Engineer: The target is curlin from Pararhodobacter marinus. The site offers a strand edge that needs hydrogen-bond partners, beside hydrophobic side chains that need cover. How can a minibinder supply both?

The target sequence is MIAFPKAALLAAALAMPASLPLASPAEASGGISINIAPSNAREARLLRLGLAAYALHQDIETNGHVTQQGAHNAAGIAQGATDQAIIHQDGTGHTGTVSQTGGHNAYGLFQFGQNTTSHVSQTGGQTGLTVQFGW

The starting binder is DKFRVDIVYQEDDDGNYPVIYIFYDDDEFAQATLNSDSDFRIEIENDDDGNVIIFIYIDDKLIVILYFKDDKGIYIYSKDKLLYFVIN

The two are predicted to dock like this:
């Protein structure tokens, strides 16, 4: 990925490999979960706009979308007409659900590596993002 | 105006694990939970502009970088993956 100018295009893109010297953990199991929950309306609106821009960039035309790459991945979205949910699973053995009630929710769940699990529940007017790496 | 990071260790039946709390303007913005059977090390640094960088090592190998840039957004690096979200 080339460095991006500051812009409203906020895609949570699966980037081209950066030349970072990152290693895989050996045989240990584990993972990291990064959960972003905006604390004010401005940040929530920006995150919501970023998820919409991501969906546009990925040519996603539905308000709920699951992308699965790999094996033994399971996902589910339960939502209403005004909700937005994106689940992206890349790897093996991921389980992810997004349940949205109360309307006007937006969520992005991105799972990578192995054996991550996340179950998201939103109850109206909420926006959030979870990124997980499992090993 | 700035990201701030606190690390809190929590205990469950399987042992202690860190939760990394990220605040923006003193409000909780994000949290990261690390769970690993292996030894881990978390280093927190700042770049030249004061932005927060978090390095996560498992068995002395760098596995994840979290980069919170105050005026740009959030960058998450692991293996061959880079995710970013612009917050402006």
């Amino acid at each position: 990925m080339i460095a991006f100018p500051k812009a409203a295009l906020l895609a949570a893109a699966l980037a081209m490999p950066a030349s970072l010297p990152l290693a895989s953990p050996a045989e240990a199991s584990g993972g990291i979960s990064i959960n972003i929950a905006p604390s004010n309306a401005r940040e929530a609106r920006l995150l919501r706009l970023g998820l919409a821009a991501y969906a546009l960039h990925q040519d996603i035309e539905t308000n709920g979308h699951v992308t699965q790459q790999g094996a033994h991945n399971a996902a589910g979205i339960a939502q209403g007409a005004t909700d937005q949910a994106i689940i992206h699973q890349d790897g093996t053995g991921h389980t992810g659900t997004v349940s949205q009630t109360g309307g006007h929710n937006a969520y992005g769940l991105f799972q990578f590596g192995q054996n991550t699990t996340s179950h998201v529940s939103q109850t109206g007017g909420q926006t959030g993002l979870t990124v997980q790496f499992g090993w | 105006d700035k990201f701030r990071v606190d690390i809190v260790y929590q205990e469950d039946d399987d042992g202690n694990y860190p939760v990394i709390y990220i605040f923006y303007d003193d409000d909780e913005f994000a949290q990261a939970t690390l769970n690993s059977d292996s030894d881990f090390r978390i280093e927190i640094e700042n770049d030249d502009d004061g932005n927060v960088i978090i390095f996560i090592y498992i068995d002395d190998k760098l596995i994840v970088i979290l980069y919170f840039k105050d005026d740009k957004g959030i960058y998450i690096y692991s293996k061959d993956k880079l995710l970013y979200f612009v917050i402006n």

Analyst: Every structure and outcome here is computed, and none is measured. The binder's third strand pairs with the target's G31 to A37, while its later strands cover the target's V131, F133 and W135. All changes are to the binder.

Engineer: What happens in the first trial, with V64→Y, I65→L and D80→M?

Analyst: Predicted affinity holds level. Y64 keeps valine's contact with the target's I32 and adds F133 and W135. Position 65 trades the target's L22 for A13, and M80 reaches its F112 and G113. The pose shifts, and the extra packing brings no net gain.

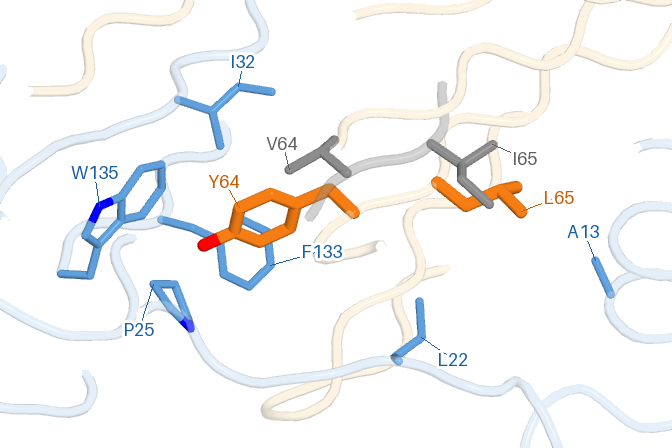
V64→Y and I65→L near the target's A13, L22, I32, F133 and W135, with old side chains gray, new ones orange and target residues blue. Each close-up shows one of several predicted models, with close polar atoms joined by dashes; the description keeps to bonds found in a majority of the models.

Engineer: And T33→S with L83→W?

Analyst: The pair is predicted to be neutral. Serine keeps threonine's backbone hydrogen bond to the target's S33. W83 rests on the target's F133 instead of A12, L14, F112 and V131, perhaps an even exchange.

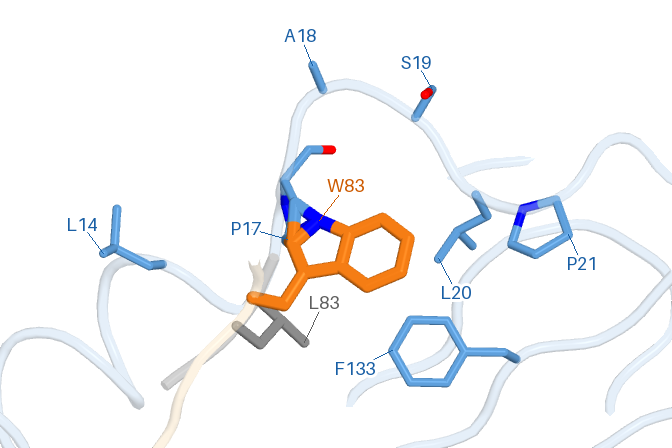
L83→W near the target's L14 and F133, with the old binder laid onto the new pose.

Engineer: What about F29→Y, A32→D and I63→L?

Analyst: Computed binding goes down sharply, leaving no reliable pose. A32 sits against the target's I32 and I34, where burying aspartate's charge would be costly. That is only an inference, since the residues covering the target's I36 and W135 change too.

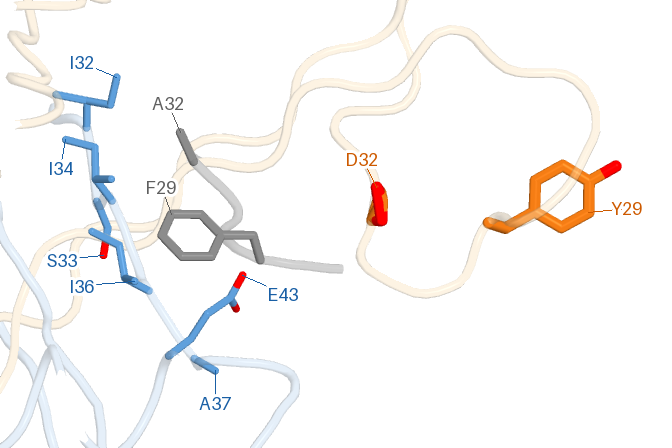
F29→Y and A32→D laid onto the earlier pose, near the target's I32, I34 and I36.

Engineer: How do Q31→R, N35→Q and I76→V fare?

Analyst: Predicted affinity is about the same. Binder positions 31 and 35 still pair with the target's N35 and G31 through backbone atoms, which may explain the tolerance. The smaller V76 loses the target's V131 but keeps I34 and F133.

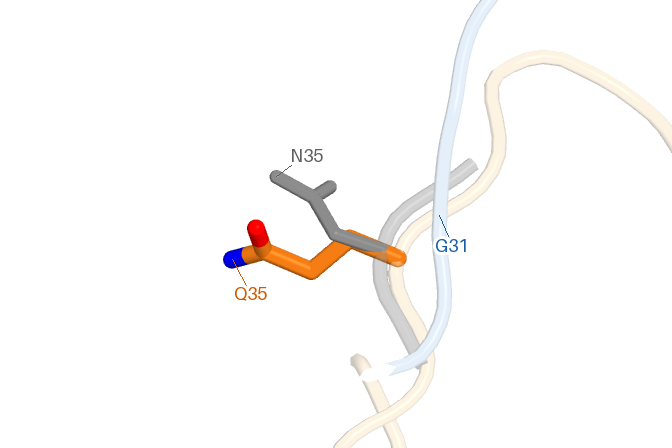
N35→Q beside the target's G31.

Engineer: Suppose the trial is E28→W, V86→L and N88→E.

Analyst: Predicted affinity decreases, and the binder's placement becomes uncertain. V86 originally contacts the target's L10, while the other positions only graze the target. These contacts don't explain the loss.

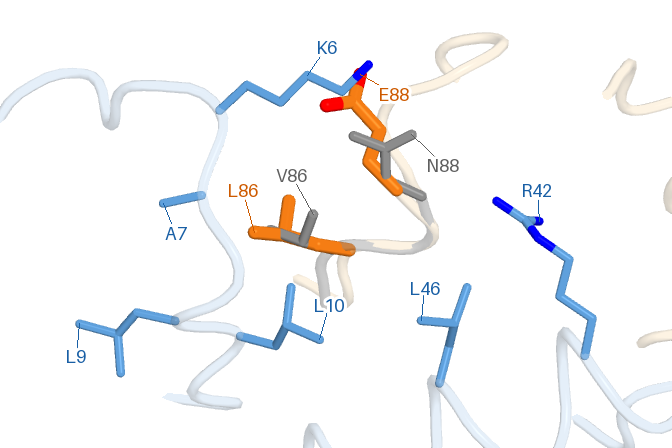
V86→L and N88→E laid onto the earlier pose, near the target's L10, R42 and L46.

Engineer: What do A30→V, K79→R and I87→L do?

Analyst: The variant is predicted to bind much more weakly, with no dependable pose. A30 lies against the target's I36, where a branched side chain might crowd the paired strands. K79 touches the target's S24 and I87 only brushes L46, but no change is isolated.

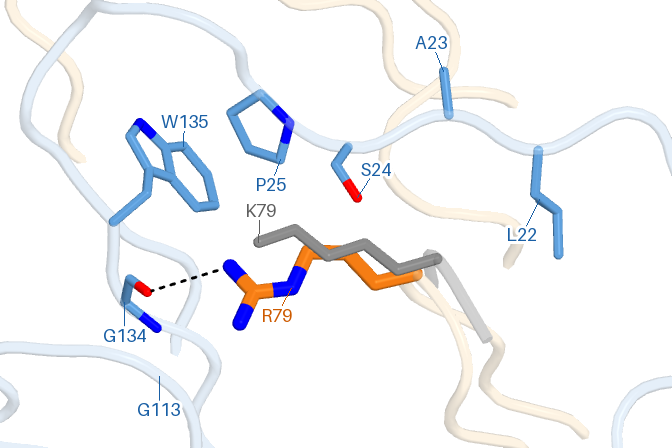
K79→R near the target's S24, P25 and W135.

Engineer: Now take N35→W, I58→D and I63→K.

Analyst: Predicted affinity increases, making this the working design. The binder's W35 keeps the backbone bond to the target's G31 and spreads over G30 to S33, where glycines plausibly leave room for a flat ring. D58 preserves isoleucine's packing on the target's W135 and adds a hydrogen bond. K63 also stays on W135, giving up the target's S24 and P25. The pose shifts, and the changes share the credit.

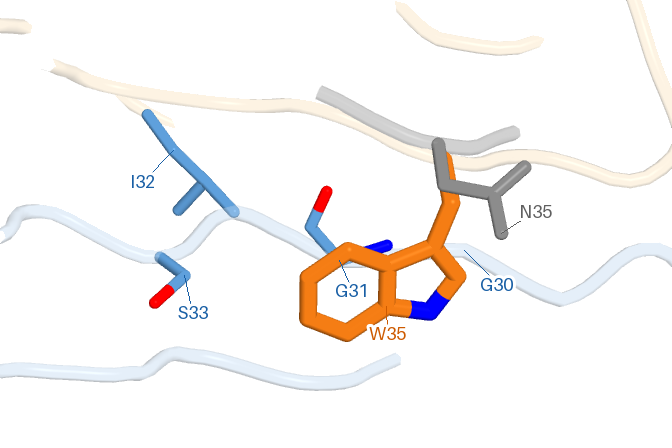
N35→W beside the target's G30, G31, I32 and S33.

Engineer: On that design, what of E28→N, F29→S and A32→K?

Analyst: Predicted affinity falls steeply, and no trustworthy pose emerges. Serine removes the ring that covers the target's I36, and lysine brings charge toward its I32 and I34. Both are likelier causes than the change at peripheral E28.

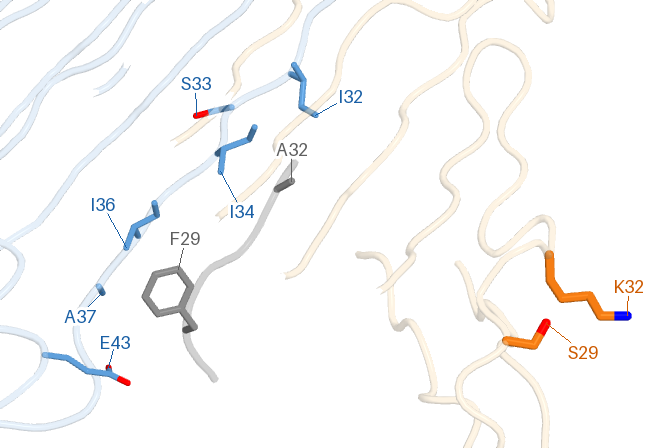
F29→S and A32→K laid onto the earlier pose, near the target's I32, I34 and I36.

Engineer: And L34→S with L82→T?

Analyst: This is predicted to be strongly deleterious, with the complex poorly defined. L34 leans on the target's I32, whereas L82 hardly meets the target. A small polar serine probably leaves that isoleucine less well covered.

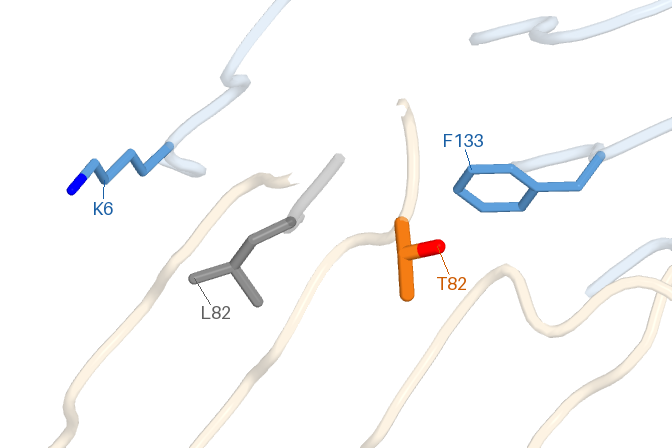
L82→T laid onto the earlier pose, with the target's K6 and F133.

Engineer: How about I74→L and I87→L?

Analyst: Computed binding goes up, and both join the working design. Neither position holds a steady target contact before or after, so the contacts don't explain the gain. An effect on the binder's own packing is possible.

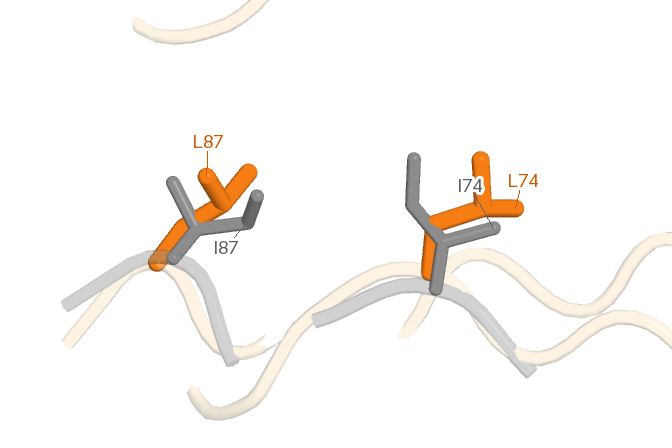
I87→L and I74→L, with the old binder laid onto the new pose and no target residue close enough to draw.

Engineer: What follows from F29→L, G50→K and G73→I?

Analyst: Predicted affinity decreases greatly, and the pose is unresolved. Only F29 has a steady target contact beforehand, with I36. Replacing the glycines could strain the binder's fold, though this trial cannot separate the causes.

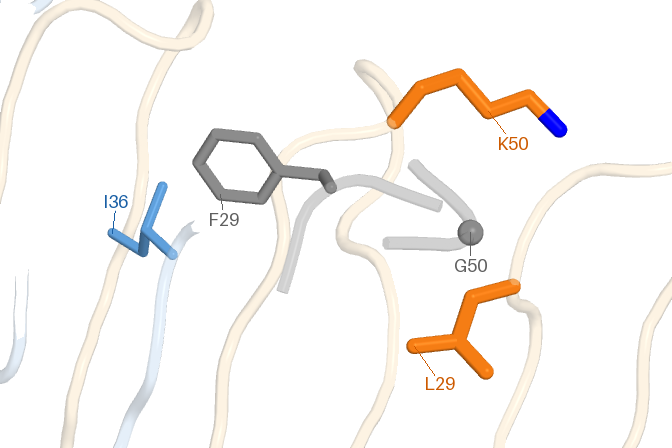
F29→L and G50→K laid onto the earlier pose, with the target's I36.

Engineer: What if L34→S comes with S78→F?

Analyst: Computed binding goes down a long way. F78 extends serine's contact with the target's F133 to F112 and G113, but the binder's S34 scarcely reaches the target's I32. As the pose shifts, the binder's W35 loses the target's S33. Added bulk may displace the binder while the serine loosens its hold.

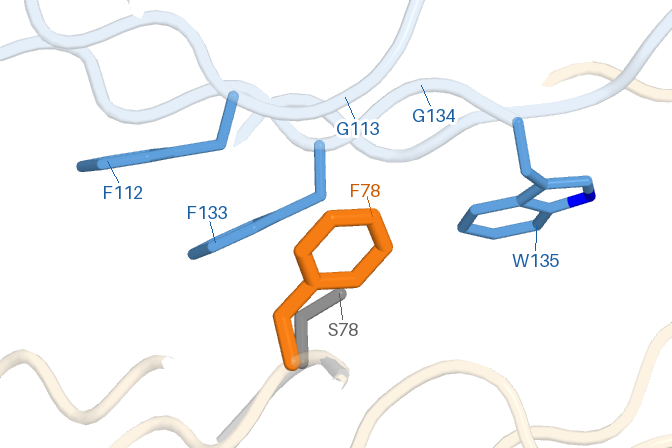
S78→F near the target's F112, G113 and F133, with the old binder laid onto the new pose.

Engineer: And V64→Y with Y84→V?

Analyst: The design is predicted to bind far more weakly. Y64 keeps the target's W135 but swaps I32 for F133, and position 84 moves from the target's A7 to F4 and F133. The binder's S78, L83 and F85 each lose packing. V64→Y was part of a neutral trial earlier, so Y84→V or the altered surroundings may be responsible.

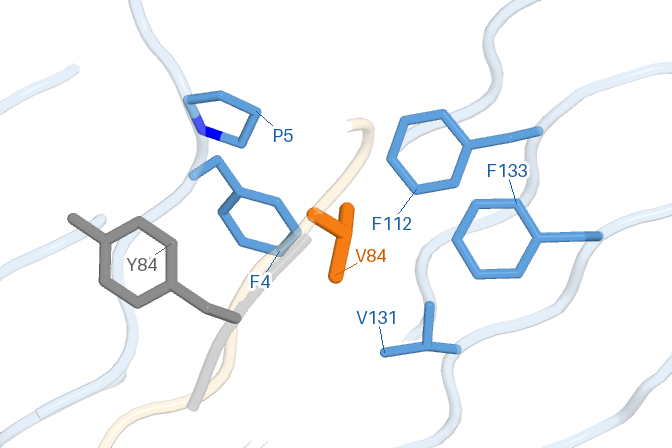
Y84→V near the target's F4, V131 and F133, with the old binder laid onto the new pose.

Engineer: Where do A30→L, D37→S and D59→G lead?

Analyst: Predicted affinity falls heavily, without a credible pose. D37 normally hydrogen-bonds to and rests on the target's S29, while D59 is marginal. A larger residue facing the target's I36 again accompanies a loss, which suggests limited room at binder position 30.

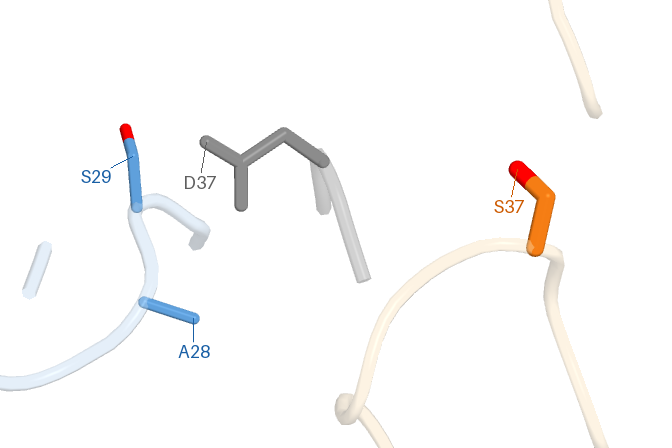
D37→S laid onto the earlier pose, beside the target's A28 and S29.

Engineer: Consider E28→L, L34→S and F85→I.

Analyst: The set is predicted to be deleterious. L28 stays peripheral, and the binder's S34 still touches the target's I32. I85 keeps the target's I36 but loses L129, which the longer phenylalanine reaches. Every trial with L34→S has lost ground, although always alongside other changes.

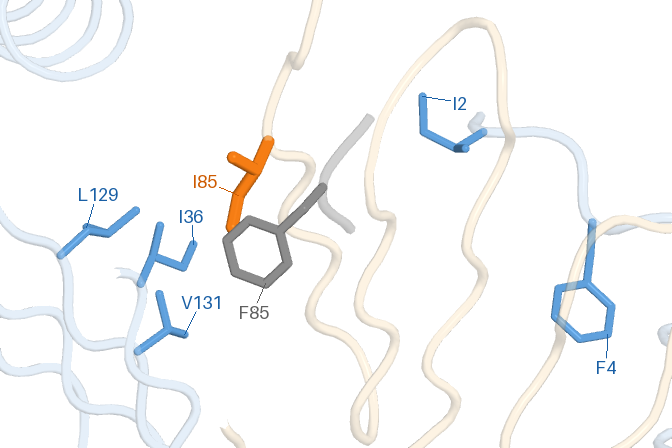
F85→I near the target's I36, L129 and V131.

Engineer: What about F29→L, D58→V and K81→I?

Analyst: Computed binding is essentially unchanged, so the working design stays. L29 still covers the target's I36, which points toward the glycine changes in the earlier F29→L trial. V58 and I81 retain their aromatic neighbors but give up, respectively, the hydrogen bond to the target's W135 and the salt bridge to its D90. Those polar links appear dispensable in this combination.

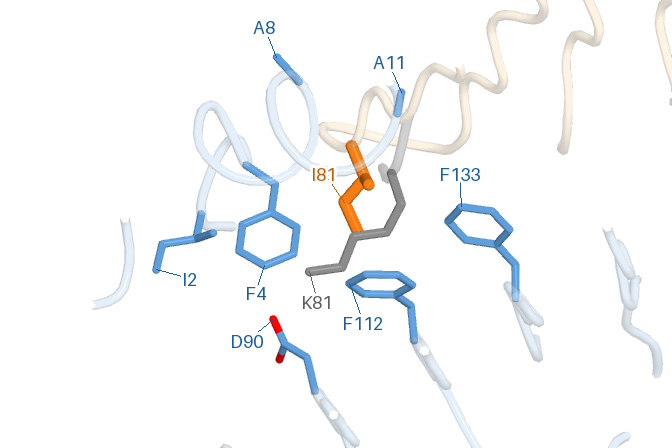
K81→I near the target's D90, F112 and F133.

Engineer: And Q31→N, F40→I and K61→V?

Analyst: Predicted affinity rises, and these changes are carried forward. The binder's shorter N31 keeps its backbone pairing with the target's N35 and adds another hydrogen bond to it. Position 40 lets go of the target's W135, and position 61 loses its faint contact with the target's P25 to E27. The new bond may help, but the pose also shifts and no change is isolated.

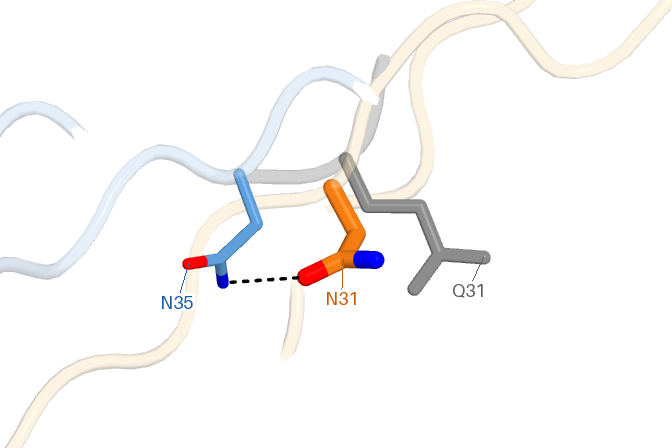
Q31→N beside the target's N35.

Engineer: Which design is best overall?

Analyst: That one, with a confidently modelled interface and much higher predicted affinity than the start. It carries Q31→N, N35→W, F40→I, I58→D, K61→V, I63→K, I74→L and I87→L.

Its sequence is DKFRVDIVYQEDDDGNYPVIYIFYDDDEFANATLWSDSDIRIEIENDDDGNVIIFIYDDDVLKVILYFKDDKGLYIYSKDKLLYFVLN

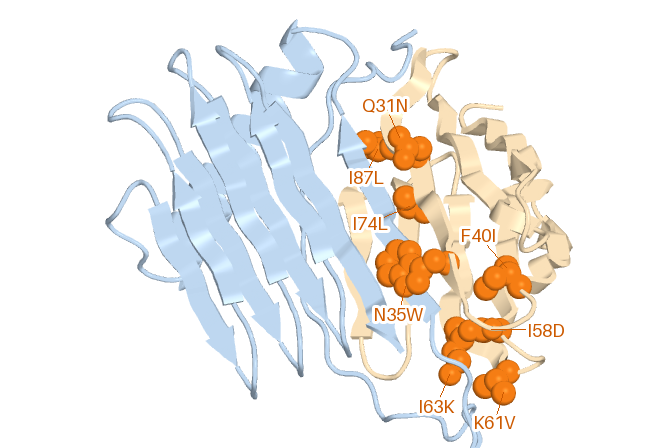
The final complex, with the target pale blue, the binder pale orange and side chains that differ from the start as orange spheres.

Engineer: So what does this target want from a binder?

Analyst: The predictions favor a strand, binder positions 29 to 37, paired with the target's backbone from S29 to A37. Along it they favor phenylalanine or leucine at 29, alanines at 30 and 32, and leucine at 34, covering the target's I32, I34 and I36. The best design adds a short amide at 31 and a flat aromatic at 35, over the target's glycines.

Beside that strand, the binder's V64, I76, L83 and F85 give hydrophobic cover to a patch including the target's L129, V131, F133 and W135. At the rim, the binder's D58, K63 and K81 combine packing with polar links to the target's W135, E27 and D90, though those from 58 and 81 seem optional.

From grouped changes, the predictions argue against charge at binder position 32, bulk at 30, serine at 34 and replacing the binder's G50 and G73 together.